Client: What surface of the target does this binder cover?

Consultant: A patch of loops, rich in aromatic side chains, on a leucine-rich repeat domain-containing protein from Coriobacteriales. All structures and binding effects here are predicted by a model, not measured in a laboratory.

Client: The target's sequence is MATYDHANTNYWSYGHQSITDVTGMGNLCGVREMQHTFNSCTALVEVDLSGLDPSSLEDLTYTFGGCSALVTIWVDSDWALPASGVSGFQTFYQCTSLVGGAGTTYASSRAGYQYMRIDGVGGAGYLTAKTS

The starting 89-residue minibinder is MSALEKLSEVLKELVKEGFLSPEDQAKLIEIGSKNEDILNGLKEASKAIFSVGSKEDFSEFVKKFLSAKTEKEKLEVLNEAIEKYWKLR

The predicted pose of the binder on its target:
């Protein structure tokens, strides 16, 4: 995939029931919004966000909403959401199979954007740091 | 614009137009000011409802939301509304 400026990925794969793996998101730059990007991608098992720069993120509403088969989300080891200016309702709504890199399992009480962090870095999270 | 500011603008217009009582407006603002997840959910539900629904649909949503007793129940109302109206797009 080619690197290009892409302000949002809103509804990019919404409702696509055959997608099992996502790679290449690191080829995007300047991403501010990921609303419903993979909402209802019920076959999605693994998402690799390595290379994606989170510093411009503003809205993570339902990014993985309904990804009931999603197990692992990979990020670069230096992943950190901006200290301010980012939010999102129910980023991980019903991600019942999701496991963070340090073993945190999904709970409906931990479904917001705050858990878009590497598991065990600053608290519970659903992301797994990619070691390479 | 913050989620609270966006919600305030929508509610102000609905009260002006007669689709929301001032009492319910005050309750929504108070609830949203105390809970970021609820506030973000109210913003997203209003966006979803107004994308394909009506001001009457929003009035019905507000009645259901305010009648929910607990935070968990309120979150369920929010998720239900967002899912319903996004499916209609």
């Amino acid at each position: 995939m080619a690197t290009y400026d892409h302000a949002n990925t809103n509804y990019w794969s919404y409702g696509h029931q055959s997608i099992t793996d996502v790679t290449g998101m690191g080829n995007l730059c300047g991403v501010r919004e990921m609303q419903h990007t993979f909402n209802s991608c019920t076959a999605l098992v693994e998402v690799d966000l390595s290379g994606l720069d989170p510093s411009s993120l503003e809205d993570l509403t339902y990014t993985f909403g309904g990804c009931s088969a999603l197990v692992t989300i990979w990020v670069d080891s230096d992943w950190a959401l901006p200290a301010s200016g980012v939010s999102g309702f129910q980023t991980f709504y019903q991600c019942t199979s999701l496991v963070g890199g340090a073993g945190t399992t999904y709970a409906s009480s931990r479904a917001g954007y705050q858990y878009m962090r590497i598991d065990g870095v600053g608290g519970a999270g659903y992301l797994t740091a990619k070691t390479s | 614009m913050s989620a609270l500011e966006k919600l305030s603008e929508v509610l102000k217009e609905l009260v002006k137009e007669g689709f929301l009582s001032p009492e319910d407006q005050a309750k929504l603002i108070e609830i949203g000011s105390k809970n970021e997840d609820i506030l973000n959910g109210l913003k997203e539900a209003s966006k979803a409802i107004f994308s394909v629904g009506s001001k009457e649909d929003f009035s019905e949503f507000v009645k259901k939301f305010l009648s929910a007793k607990t935070e968990k129940e309120k979150l369920e109302v929010l998720n239900e509304a967002i899912e319903k109206y996004w499916k209609l797009r």

Is binding lower or higher after mutating the binder's Glu44 to Asp, Asn79 to Asp and Trp86 to Phe?

Consultant: Lower, the model predicts, with no reliable pose. In the parent, Glu44 sits near the target's like-charged Asp59, while Asn79 hydrogen-bonds to target Tyr62 and Trp86 to target His36. Phenylalanine cannot donate that bond, but no single mutation can be blamed.

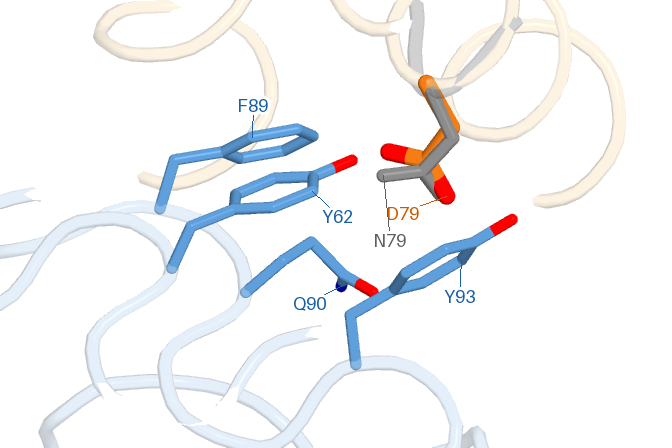
Asn79 to Asp overlaid on the parent's pose near Tyr62, Phe89, Gln90 and Tyr93, with the old side chain gray, the new orange and target residues blue. Dashes in these pictures mark polar contacts in a single prediction; the text follows the consensus of the predictions, so the two can differ.

Client: How would Asn40 to Ser, Glu83 to Arg and Lys87 to Leu change the interaction?

Consultant: They are expected to weaken it, leaving the placement uncertain. Asn40 and Lys87 only graze the target, whereas Glu83 hydrogen-bonds to its Tyr93, so that charge reversal is a plausible suspect.

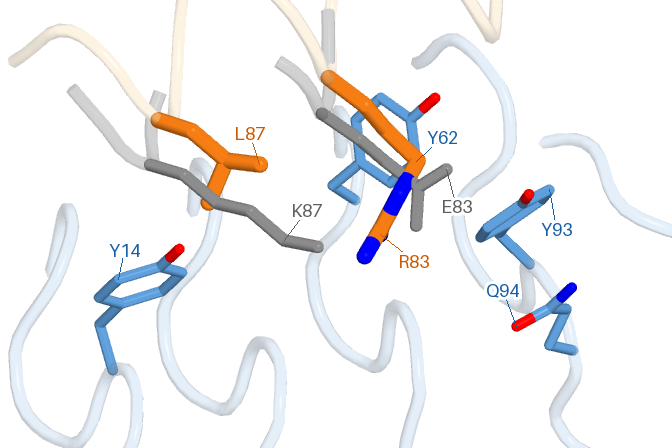
Glu83 to Arg and Lys87 to Leu, with target Tyr14, Tyr62, Tyr93 and Gln94.

Client: Is the binder improved by Glu36 to Leu, Gly41 to Glu and Asn79 to Phe?

Consultant: It appears not; predicted binding worsens and no dependable pose emerges. The new side chains cannot keep Glu36's hydrogen bond to target Tyr113 or Asn79's to Tyr62, and Glu41 may crowd the target's Phe89.

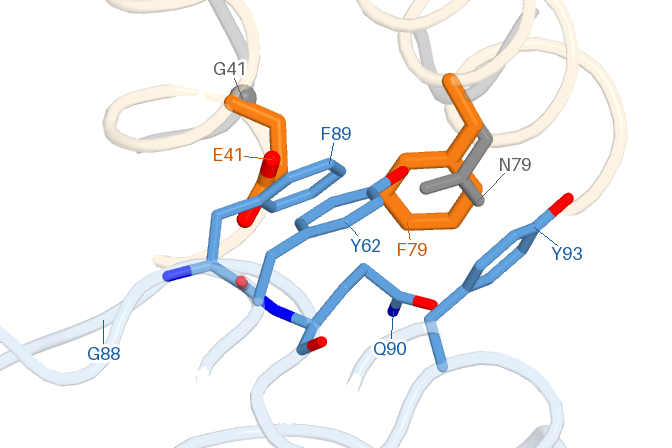
Asn79 to Phe and Gly41 to Glu overlaid on the parent's pose, near target Tyr62, Phe89 and Tyr93.

Client: Is binding lower or higher with Leu78 to Pro and Arg89 to Ile?

Consultant: Lower in the prediction, without a trustworthy pose. Leu78 rests against target Phe89, and proline probably distorts its helix, helix 5. Isoleucine also forfeits Arg89's hydrogen bond to target Tyr11.

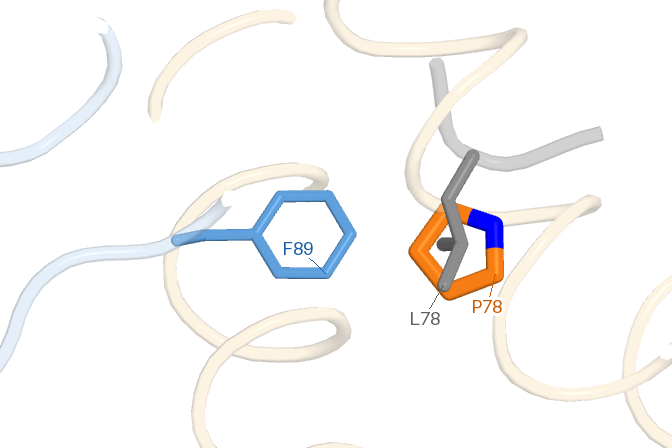
Leu78 to Pro beside target Phe89.

Client: How would Leu75 to Ile change the interaction?

Consultant: It is predicted to strengthen it, and this variant becomes the parent. Ile75, in helix 5, only brushes target Phe89, which leucine packed against. However, the binder's Glu44 escapes target Asp59 and hydrogen-bonds to His36, so the benefit may come from a subtle reseating.

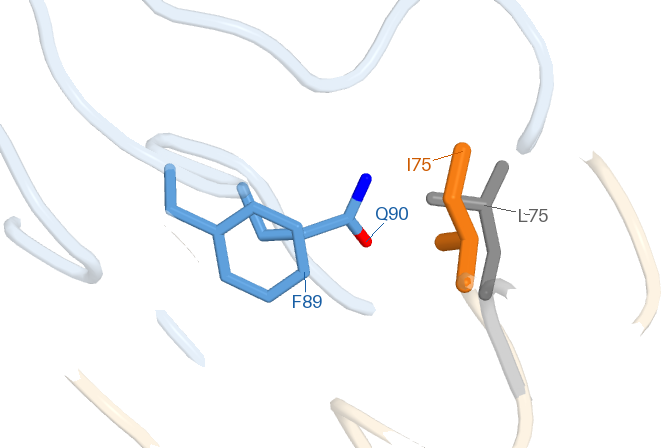
Leu75 to Ile beside target Phe89 and Gln90.

Client: Is the binder improved by Glu44 to Lys and Glu83 to Asp?

Consultant: It appears not; modelled binding worsens sharply and the pose becomes unreliable. Lysine cannot accept a hydrogen bond from target His36, and aspartate may fall short of target Tyr93.

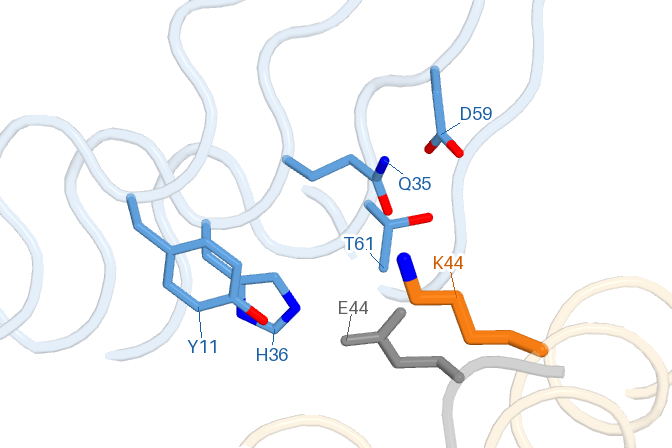
Glu44 to Lys near target His36, Asp59 and Thr61.

Client: Is binding lower or higher after Asp37 to Glu, Lys47 to Arg and Ile75 to Leu?

Consultant: Predicted binding is lower. Glu37 gains a hydrogen bond to target Gln90, Arg47 keeps lysine's bond to Gln35, and Leu75 packs against Phe89 again. Those contacts don't explain the decline, though undoing the earlier mutation at 75 might.

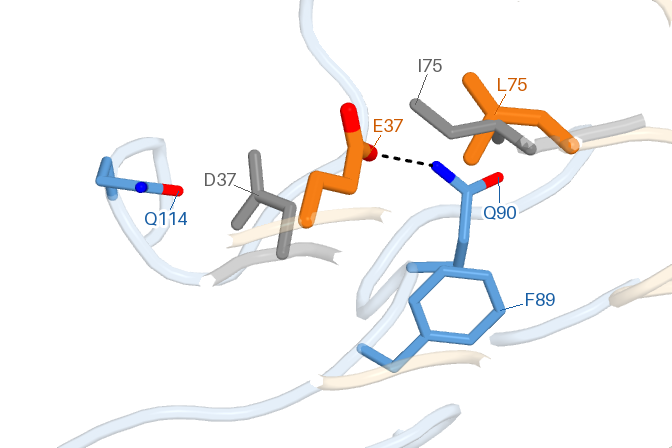
Asp37 to Glu and Ile75 to Leu, with target Phe89, Gln90 and Gln114.

Client: How would Asn40 to Ile and Glu44 to Asp change the interaction?

Consultant: The model says they would strengthen it, so both carry forward. Asn40, in helix 3, hardly met the target, but Ile40 lies against its Gly88 and Phe89, plausibly burying nonpolar surface. Asp44 keeps the bond to target His36. Elsewhere, Ile75 settles onto Phe89 and Trp86 bonds to His36, while Lys47 and Glu83 lose their hydrogen bonds.

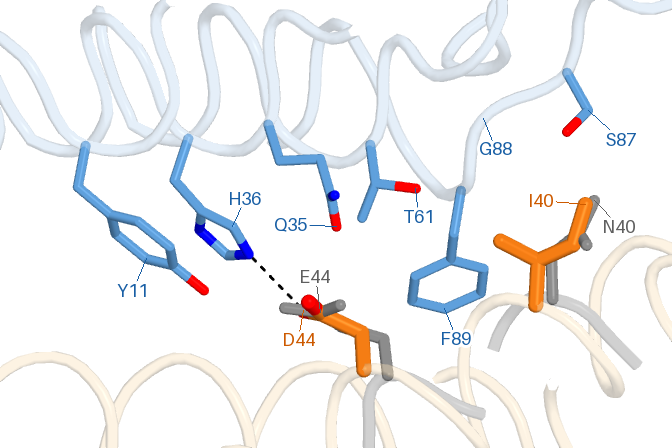
Glu44 to Asp and Asn40 to Ile, with target His36, Thr61, Gly88 and Phe89.

Client: Is the binder improved by Asp37 to Ser and Ile82 to Gly?

Consultant: It appears not; computed binding is far worse, with no settled pose. Asp37 makes little contact, but Ile82 packs against target Tyr62 and Phe89. Glycine probably leaves a cavity there and loosens the helix.

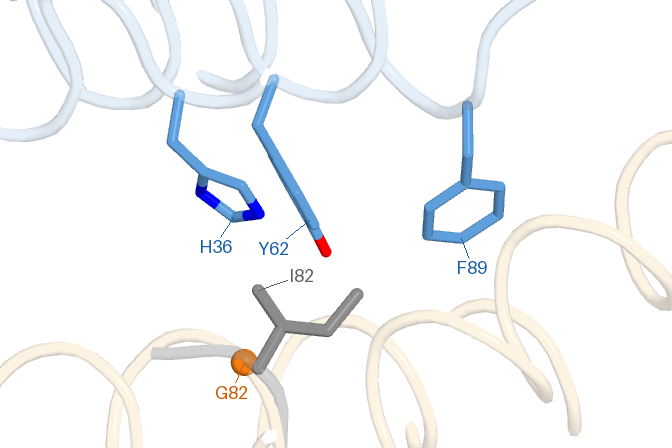
Ile82 to Gly near target His36, Tyr62 and Phe89.

Client: Is binding lower or higher after Glu83 to Met?

Consultant: Much lower, by prediction, and the placement becomes doubtful. Glu83 lies against target Tyr62 and Tyr93. Methionine could also pack against rings, so the contacts leave this unexplained; glutamate's charge and reach may both matter.

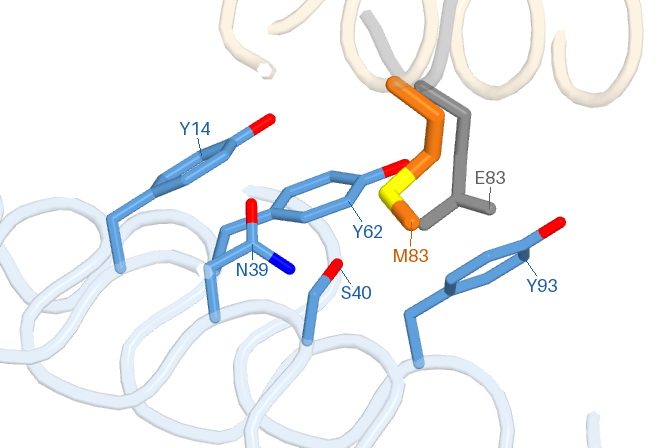
Glu83 to Met near target Asn39, Tyr62 and Tyr93.

Client: How would Asp44 to Phe, Ile75 to Leu and Ile82 to Val change the interaction?

Consultant: They are expected to weaken it greatly. The binder shifts, with Phe44 abandoning target His36 and Thr61 for Phe89. Leu75 only skims Phe89, while Val82 keeps isoleucine's partners. New hydrogen bonds to target Tyr113 and Gln114 apparently cannot compensate.

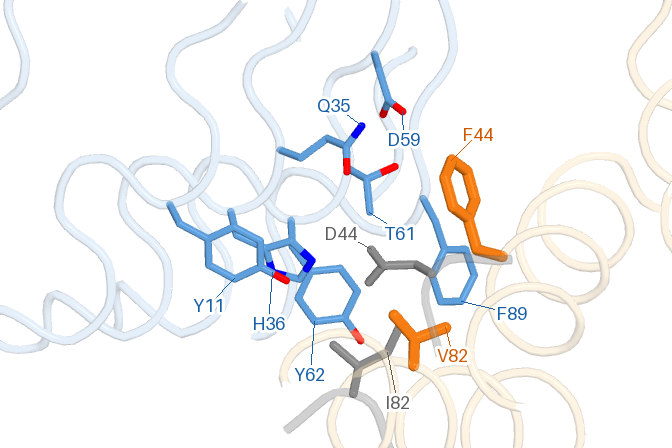
Asp44 to Phe and Ile82 to Val, with target His36, Thr61, Tyr62 and Phe89.

Client: Is the binder improved by Asp37 to Glu and Glu80 to Asp?

Consultant: It appears not; predicted binding hardly changes, so the parent stays. The longer Glu37 reaches target Phe89 and hydrogen-bonds to Gln90, perhaps too exposed a bond to add much. Position 80 has no stable target contact either way.

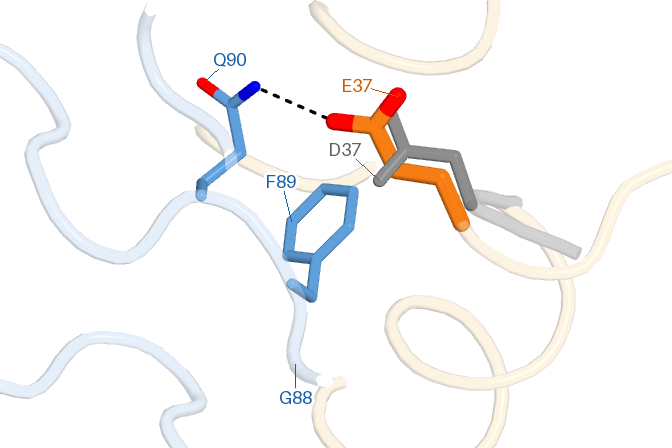
Asp37 to Glu beside target Gly88, Phe89 and Gln90.

Client: Is binding lower or higher after Asp37 to Glu, Leu39 to Ala and Leu42 to Ile?

Consultant: Higher in the model, making this the new parent. Glu37 now lies against target Tyr113 and hydrogen-bonds to Gln114, although Trp86 loses its bond to His36. Positions 39 and 42 make no lasting target contact, but might adjust how helix 3 presents Glu37.

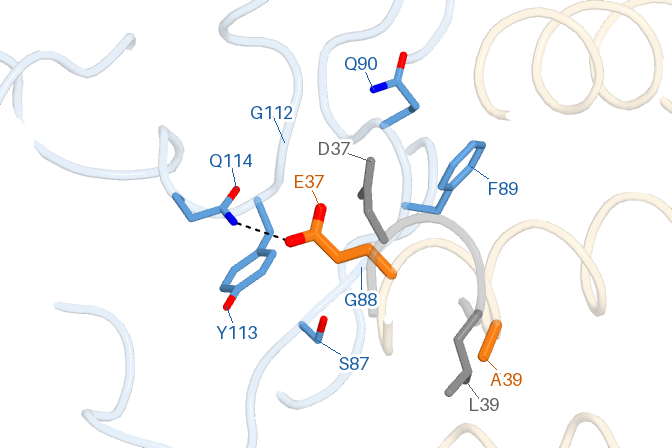
Asp37 to Glu and Leu39 to Ala, with target Phe89, Tyr113 and Gln114.

Client: How would Glu37 to Ser, Ile75 to Val and Ile82 to Trp change the interaction?

Consultant: They likely wouldn't change predicted binding, and the parent is kept. Ser37 trades target Tyr113 and Gln114 for a bond to Gly88's backbone, and Val75 retains isoleucine's contacts. Trp82 leaves target Phe89 but keeps Tyr62, reaches Tyr93 and hydrogen-bonds to Asn39. Gains and losses may cancel.

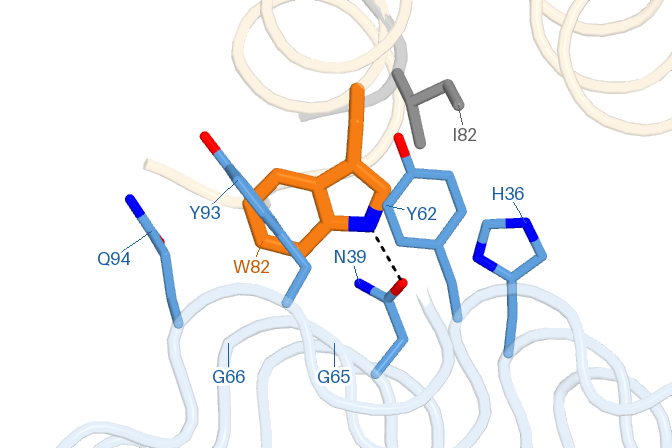
Ile82 to Trp among target Asn39, Tyr62, Gly65, Gly66 and Tyr93.

Client: Is the binder improved by Lys6 to Glu, Glu36 to Leu and Ile82 to Trp?

Consultant: It appears not; expected binding falls steeply, with no credible pose. Lys6, in helix 1, forms a salt bridge with target Glu33, which glutamate would repel. Glu36 scarcely contacts the target and Trp82 was just tolerated, so I suspect the reversal.

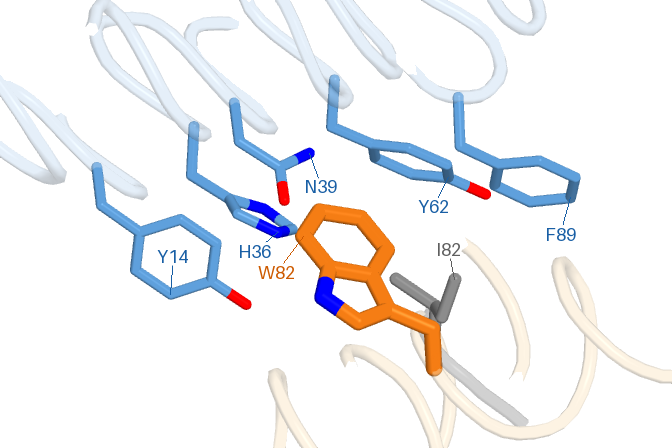
Ile82 to Trp overlaid on the parent's pose, near target Asn39, Tyr62 and Phe89.

Client: Is binding lower or higher after Lys6 to Ala and Glu83 to Arg?

Consultant: Far lower, the model indicates, and the pose is unresolved. Alanine removes the salt bridge to target Glu33, and arginine replaces the glutamate against target Tyr62 and Tyr93. Either could be responsible.

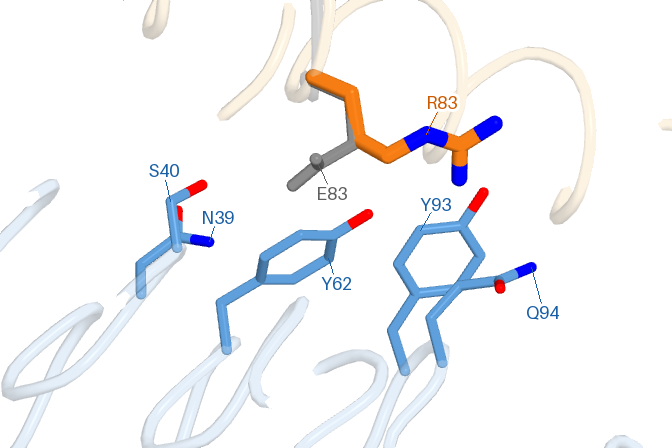
Glu83 to Arg overlaid on the parent's pose, near target Tyr62, Tyr93 and Gln94.

Client: Which design is best overall?

Consultant: The one combining Asp37 to Glu, Leu39 to Ala, Asn40 to Ile, Leu42 to Ile, Glu44 to Asp and Leu75 to Ile. It has a confidently modelled interface and is predicted to bind far better than the start. Its sequence is MSALEKLSEVLKELVKEGFLSPEDQAKLIEIGSKNEEIAIGIKDASKAIFSVGSKEDFSEFVKKFLSAKTEKEKIEVLNEAIEKYWKLR

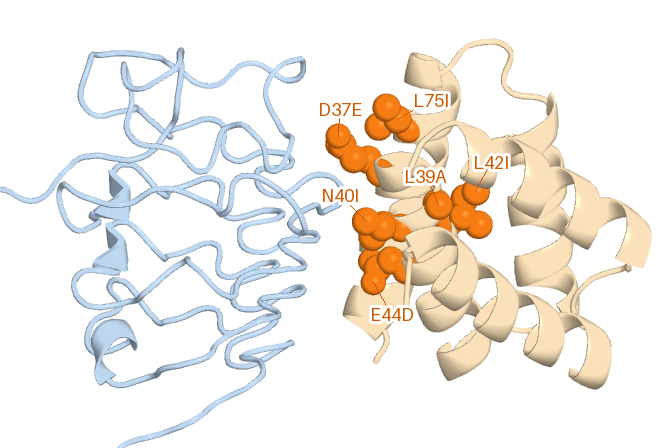
The whole final complex, with the target pale blue, the binder pale orange and side chains differing from the start as orange spheres.

Client: What does this target want from a binder?

Consultant: The predictions favor nonpolar side chains around target Phe89: the binder's Ile40, Ile75, Leu78 and Ile82. Around these, they favor an acid at 44 for target His36, Asn79 bonding to Tyr62 and Gln90, Glu83 against Tyr62 and Tyr93, and Trp86 against Tyr11, Tyr14 and His36. At the edges, Lys6 pairs with target Glu33 and Glu37 with Gln114.

They argue against replacing Glu83 or restoring Leu75. On weaker evidence, from combined mutations only, they also disfavor proline at 78, glycine at 82, lysine or phenylalanine at 44, and losing Lys6 or Asn79.